The starting design is a 71-residue minibinder that lays its second and third helices across a largely helical face of the target, an IS607 family transposase from Campylobacterales.

Target sequence: MKSSEVLKILKISRVTLWKYVKSGKIRVKTEPNGYYKYNDNDVYALAGIEDQRLNVIYARVSTNKQKQDLQNQMDNNLAFLNAKGISVDKIYSDIKSGMTLDRPGFIQLLSDVMDYKIKAVYVSYKDRLARLSYELVEKLFMGYGTQITIINQYFFYLLFLQLAWTNPNTNKQTFLQISSIKAV

Starting binder sequence: MSLKEQVREAVKEFKKAAFEYMKENGYSQETVDEVAAAITIMEVAIKKTDDGEFLVELYEIMARQIYNDLN

Computed backbone of the complex, before any changes:
């Protein structure tokens, strides 16, 4: 977390924060921009509060004809996160177009994010969350400390690495094409 | 006027101008709904936070995305 958040949670001065860093009560990293990132767990432990924010899945299909695909999204995302040791606390879902905000599951997710309840949102693809407005939604969520993770972006990357290692003569052009898709 | 209030007024005028532009130029209902959704997200953010600099960043992203989609 940023220094401003630490000062707010602990209700301390910058001098006191510096003392906690120097004493090792709060661990820090230097980010590429030169600013410190403070360890969340150390801050909450010092405040007597554990980070209890939720890890959640959002899944969406556009029509009732796709209801089985919705269940498949949920099951696949749960299996992926369980394999990585990540517990899922809640699942939000919609059978609605990604072009509208008339999505009860998304509205509830947005409300919970804006109440600082959500640590991370996991989706299969960017367009499950928003089609036009993905960047706006991403920026909004980041402002509330919520990270968005695209699961199939990681799946394609991991599959590519497996193919590259198991087939050392794998076409280099195929590798570059997969990497380009991930970078978008 | 606070930065939040300036953003609120800017969104209000942007919404008006965008919908008039789309009506005059015959955009599909799908495009109108996309633009409406982006503006609604921005309006919700304005109601929930007093961080004017954050709201400016959101407004700039919203406006750029809508401008690019309509042009």
């Amino acid at each position: 977390m940023k220094s401003s958040e630490v000062l707010k949670i602990l209700k301390i001065s910058r001098v006191t924060l510096w003392k906690y860093v120097k004493s090792g009560k709060i661990r820090v990293k230097t980010e590429p921009n030169g600013y410190y990132k403070y360890n969340d767990n150390d801050v909450y432990a010092l405040a007597g509060i554990e980070d209890q924010r939720l890890n959640v899945i959002y899944a969406r299909v556009s029509t009732n004809k796709q209801k089985q695909d919705l269940q498949n999204q949920m099951d696949n995302n749960l299996a992926f996160l369980n394999a990585k040791g990540i517990s899922v606390d809640k699942i939000y879902s919609d059978i609605k177009s990604g072009m509208t905000l008339d999505r009860p599951g998304f509205i509830q997710l947005l409300s919970d994010v804006m109440d600082y309840k959500i640590k991370a949102v996991y989706v299969s693809y960017k367009d499950r969350l928003a089609r036009l407005s993905y960047e706006l939604v991403e920026k909004l969520f980041m402002g509330y400390g919520t990270q968005i993770t695209i699961i199939n972006q990681y799946f394609f990357y991991l599959l590519f690495l497996q193919l590259a290692w198991t087939n050392p003569n794998t076409n280099k052009q195929t590798f570059l094409q997969i990497s380009s898709i991930k970078a978008v | 006027m606070s930065l939040k209030e300036q953003v609120r007024e800017a969104v209000k005028e942007f919404k008006k101008a965008a919908f008039e532009y789309m009506k005059e130029n015959g955009y599909s209902q799908e495009t109108v709904d996309e633009v409406a959704a982006a503006i609604t997200i921005m309006e919700v953010a304005i109601k929930k936070t007093d961080d004017g600099e954050f709201l400016v960043e959101l407004y700039e992203i919203m406006a750029r995305q809508i401008y690019n989609d309509l042009n």

Binder I41, V44, F54, L58, I61 and M62 cover a nonpolar patch around target L110, L136 and L140. Salt bridges border it, joining binder E30, K48, E57 and R64 to target R131, D115, K139 and E135, respectively. All structures are computed, and every verdict on binding is a prediction from scoring a modeled interface, not a measurement.

The first candidate, A45E, scores below the starting design. Binder A45, on helix 2, only grazes target M114 and L140. The variant cannot be placed with confidence, but a larger, charged side chain plausibly fits poorly beside these nonpolar residues.

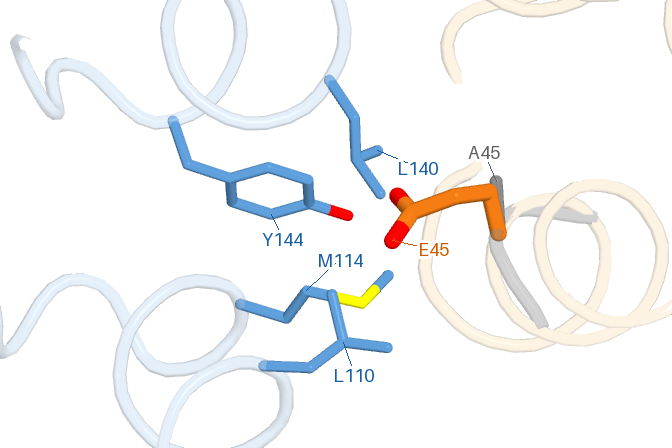
A45E laid onto the earlier pose, with the old side chain gray, the new one orange, and target L110, M114, L140 and Y144 blue. Only one of the repeated predictions is pictured each time, with dashes for its possible hydrogen bonds; the discussion ignores those that don't recur across predictions.

D69Y is predicted to be strongly beneficial and becomes the incumbent, the design on which further swaps are made. Near the end of helix 3, both aspartate and tyrosine rest against target L132. The longer side chain may cover that leucine better, though the unchanged partner does little to explain so large a gain.

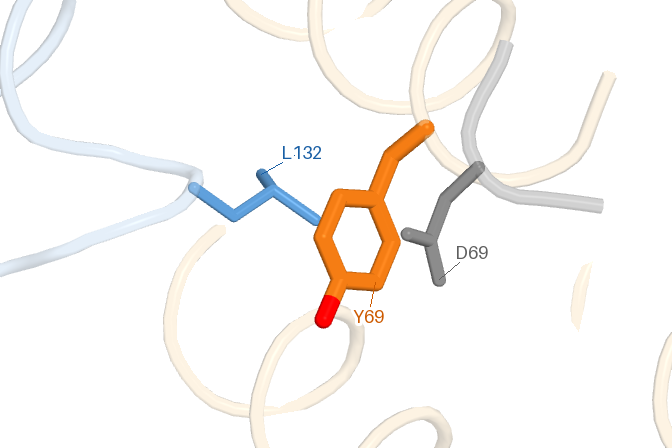
D69Y beside target L132.

F54Q scores far below the incumbent. On binder helix 3, the phenylalanine lies against target K139, L140 and G143, whereas glutamine touches and hydrogen-bonds to target Y144. In this background, the polar contact apparently does not repay the lost ring packing.

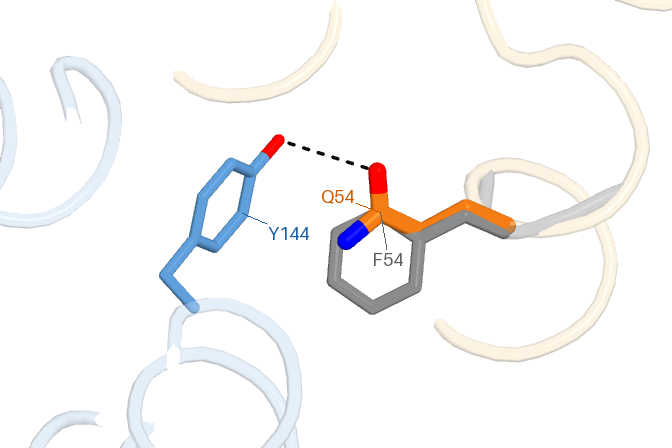
F54Q and target Y144, with the old binder laid onto the new pose.

D33L+I41F, both on helix 2, is expected to be a much weaker binder. Binder position 33 only brushes target M99 in either form. I41 meets target F106 and L136, and phenylalanine reaches L101, L110, V137 and L140 as well. Meanwhile binder Q65 trades its hydrogen bonds to the target backbone at L132 and L136 for one to E135, and binder T49 gains one to target Y144. The ring may disturb the fit despite touching more residues, but neither swap is tested alone.

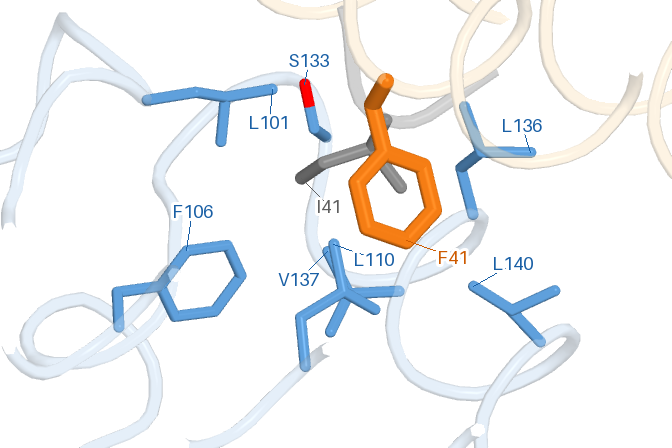
I41F among target L101, F106, L110, L136, V137 and L140.

T49S+Y69F scores above the incumbent, and both swaps carry forward. Binder loop residue 49 stays at the fringe of target Y144, and the ring at 69 stays on target L132. One swap removes a methyl and the other a hydroxyl, and the contacts do not reveal which matters.

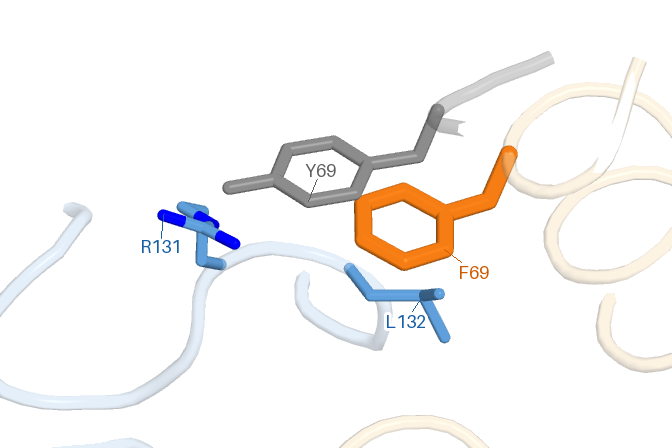
Y69F near target R131 and L132.

Next, A37H is predicted to be beneficial and joins the incumbent. The helix 2 alanine touches target T100, while histidine settles against target R103, F106 and A130 and hydrogen-bonds to the backbone of L129. The pose shifts: binder D33 gains a salt bridge to target K96 and replaces binder T40 against target L101, while binder E34 loses a salt bridge to target R131. A compact ring that can both pack and hydrogen-bond seems suited to this partly polar site.

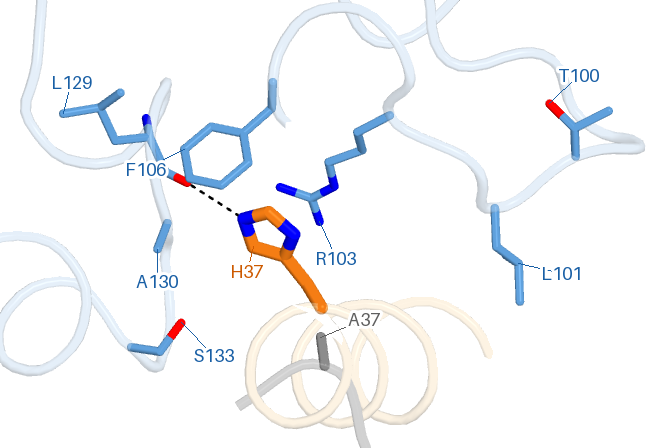
A37H with target T100, R103, F106, L129 and A130.

F69E is predicted to be neutral, so F69 stays. Glutamate still leans on target L132, although binder E30 loses its packing against target R131 and binder D33 its bridge to target K96. An aromatic ring thus appears dispensable at 69 in this background, perhaps because glutamate, one methylene longer than aspartate, offers the leucine enough surface.

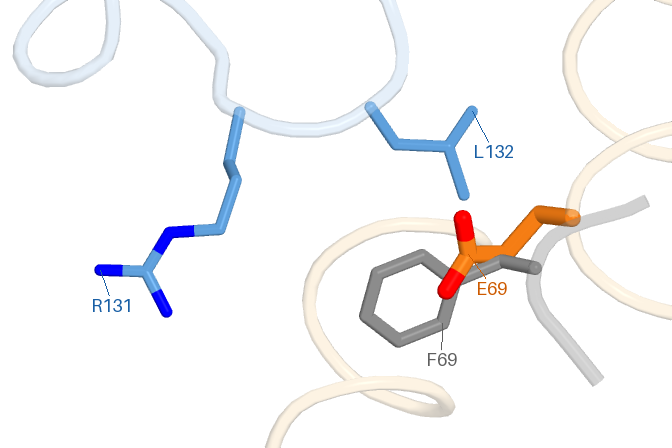
F69E near target R131 and L132.

I41K+S49Y scores far below the incumbent. Before the swaps, binder I41 sits against target F106 and L136, and S49 skims target M114 and Y144. No reliable pose emerges afterward. Burying a lysine charge among nonpolar residues is a likely cost, though the bulky tyrosine may contribute.

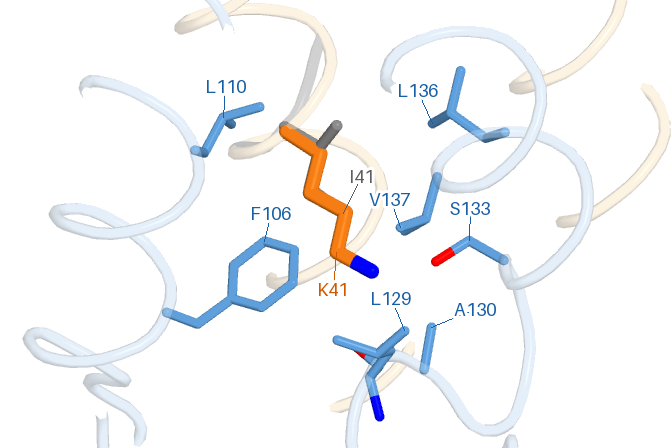
I41K laid onto the earlier pose, among target F106, L110, L136 and V137.

With Q29D, the candidate scores level with the incumbent and is set aside. This helix 2 position goes from a glancing contact with target L101 to resting on target M99, an exchange at the rim that seems to matter little.

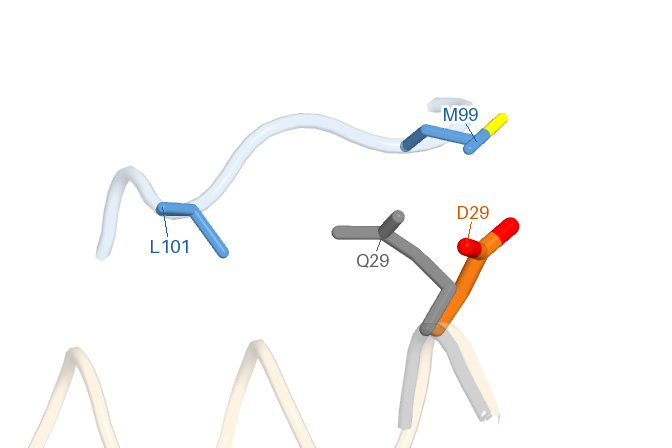
Q29D with target M99 and L101.

H37R+K48V is predicted to be deleterious. Arginine at binder position 37 still touches target R103, but gives up histidine's backbone hydrogen bond and brings positive charge close to both K96 and R103. Farther along helix 2, valine keeps target M114 while losing lysine's contact with S111 and salt bridge to D115. Either electrostatic change could account for the drop.

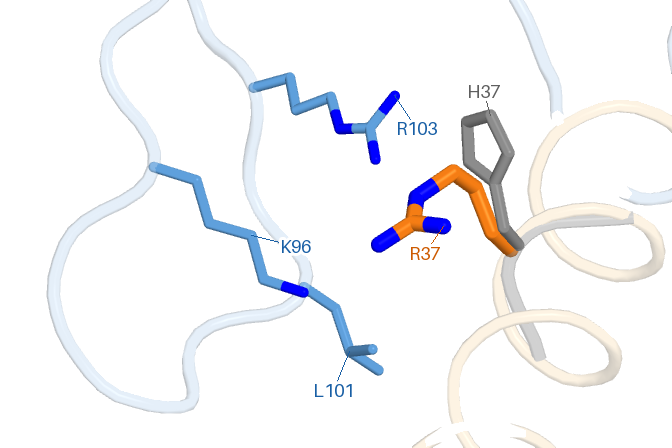
H37R with target K96, L101 and R103, the old binder laid onto the new pose.

A much weaker binder is expected from I41H+L58V. Binder I41 and L58 converge on target L136 from separate helices, with L58 also meeting target K139 and L140. The variant's placement is uncertain, but a more polar residue at 41 and a shorter one at 58 probably erode the hydrophobic center of the interface.

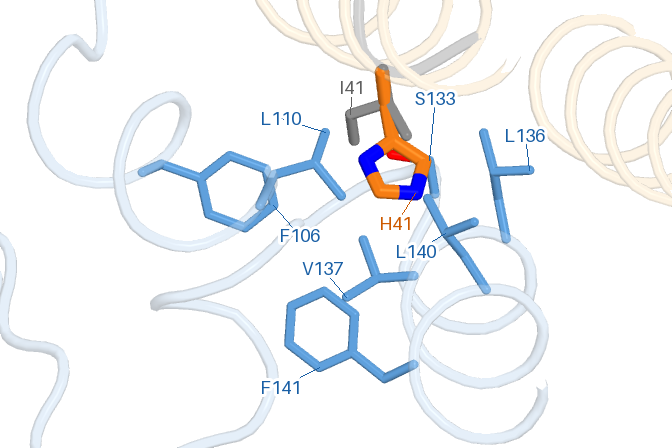
I41H laid onto the earlier pose, among target F106, L110, L136 and L140.

E30Y+E34L is predicted to be strongly deleterious. These binder glutamates on helix 2 face a basic target loop: E30 pairs with R131, while E34 pairs with R103 in a neighboring loop and hydrogen-bonds to the R131 backbone. Tyrosine manages a hydrogen bond to R131 and a contact with target M99, and leucine retains only target L132. Binder H37 also loses its hold on target L129 and A130, and binder D33 its bridge to target K96. Removing both acids appears to loosen the surrounding polar network.

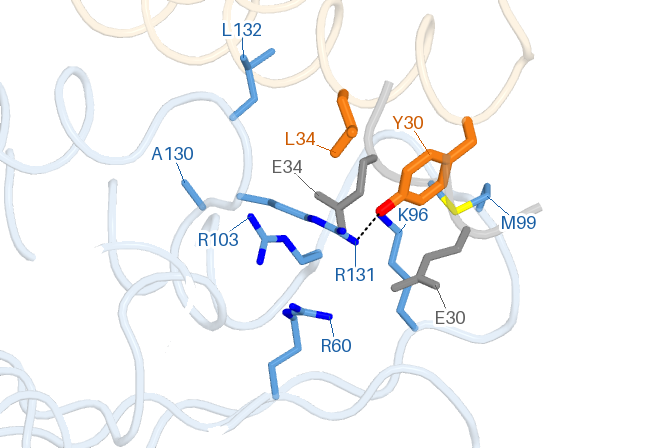
E30Y+E34L with target K96, M99, R103, R131 and L132.

E57Q scores about the same as the incumbent and is not kept. On helix 3, a salt bridge to target K139 becomes a hydrogen bond to the same lysine, which seems an adequate substitute.

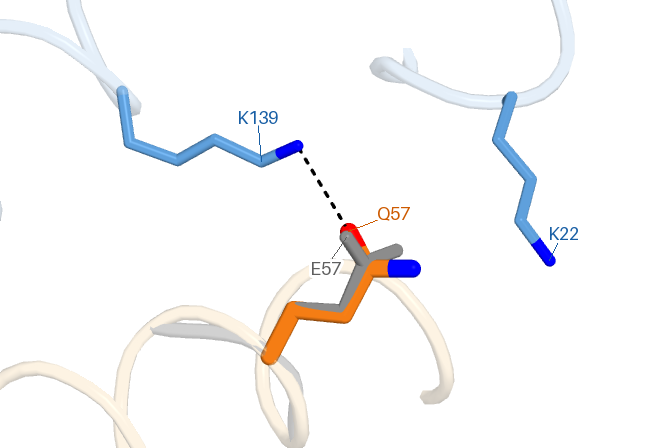
E57Q with target K22 and K139, the old binder laid onto the new pose.

For R64N, the prediction is neutral, and the incumbent stands. The shorter asparagine loses the helix 3 salt bridge to target E135 and finds no lasting partner. That ion pair may contribute little, as is common where water competes for the charges.

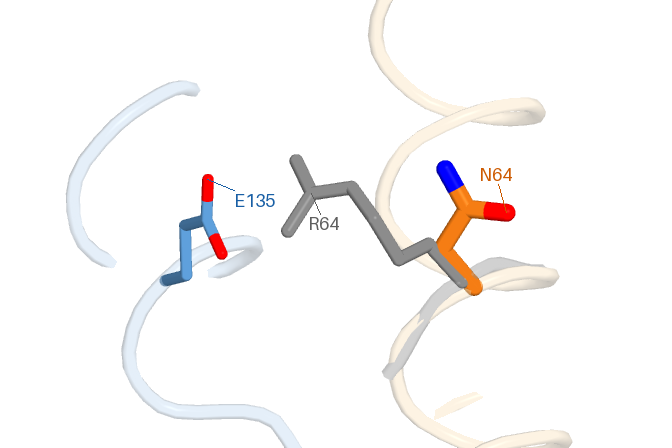
R64N beside target E135.

F54Q, now made on the incumbent carrying H37, S49 and F69, is predicted to be neutral and is not adopted. As before, packing against target K139, L140 and G143 gives way to a hydrogen bond and contact with Y144. This time binder V44 also gains target I107. That might compensate, but the contacts do not settle why the same swap is so costly in one background and tolerated in another.

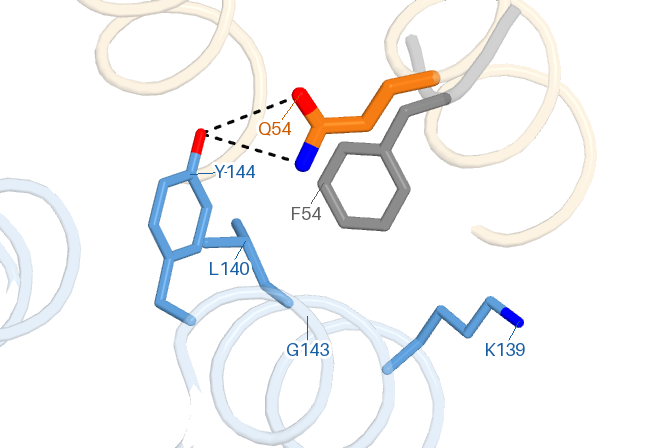
F54Q with target K139, L140, G143 and Y144.

E34M+E57Q scores far below the incumbent. Methionine keeps target L132 but loses the salt bridge to target R103 and the bond to the R131 backbone, while glutamine again hydrogen-bonds to target K139. The pose moves, and binder H37 parts from target L129 and A130. Since E57Q alone is predicted to be neutral, E34M is the likely cause, though the swaps could interact.

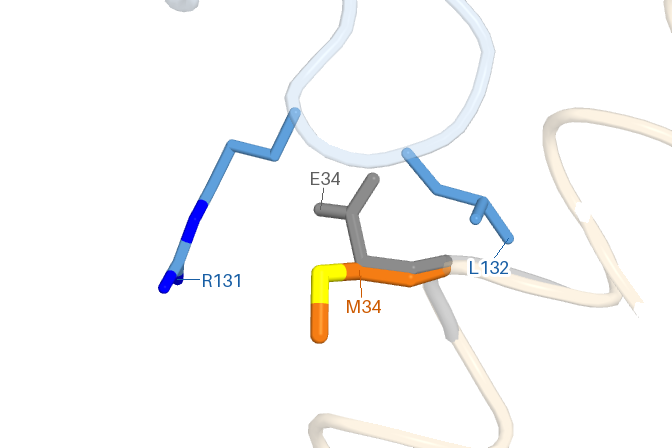
E34M with target R131 and L132, the old binder laid onto the new pose.

The best design of the series is A37H+T49S+D69F relative to the start. It is expected to be a much stronger binder than the starting design, and its interface is modeled with confidence.

Final binder sequence: MSLKEQVREAVKEFKKAAFEYMKENGYSQETVDEVAHAITIMEVAIKKSDDGEFLVELYEIMARQIYNFLN

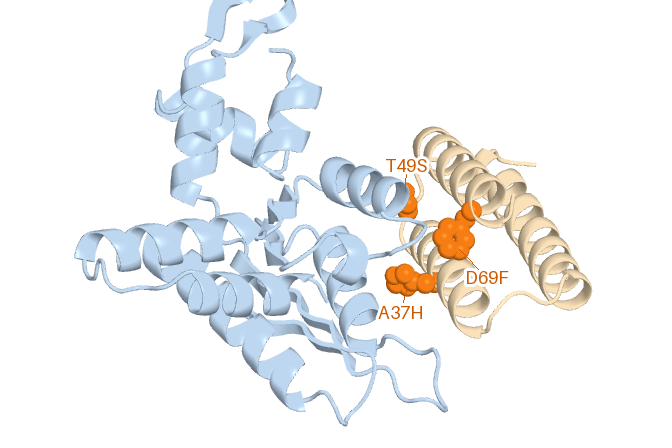
The final complex, with the target pale blue, the binder pale orange, and the side chains that differ from the start as orange spheres.

Against this target, the predictions favor a nonpolar center, with binder I41, V44, A45, L58, I61 and M62 covering target F106, L110, L136 and L140. They favor alanine over glutamate at 45, and keeping isoleucine at 41: every candidate with an aromatic, polar or charged replacement there scores far lower, although each carries a second swap.

Beside that center, the favored helix 2 offers acids to target K96, R103 and R131, with the clearest case for binder E34, and places histidine at 37 to pack and reach the target backbone. Nonpolar replacements at 34 are best avoided, as is a positive charge at 37 combined with loss of the bridge from binder K48 to target D115. At binder position 69, the predictions favor a side chain longer than aspartate against target L132, not necessarily an aromatic one. Phenylalanine is the safer choice at binder position 54, while 29, 57 and 64 tolerate the polar swaps tried.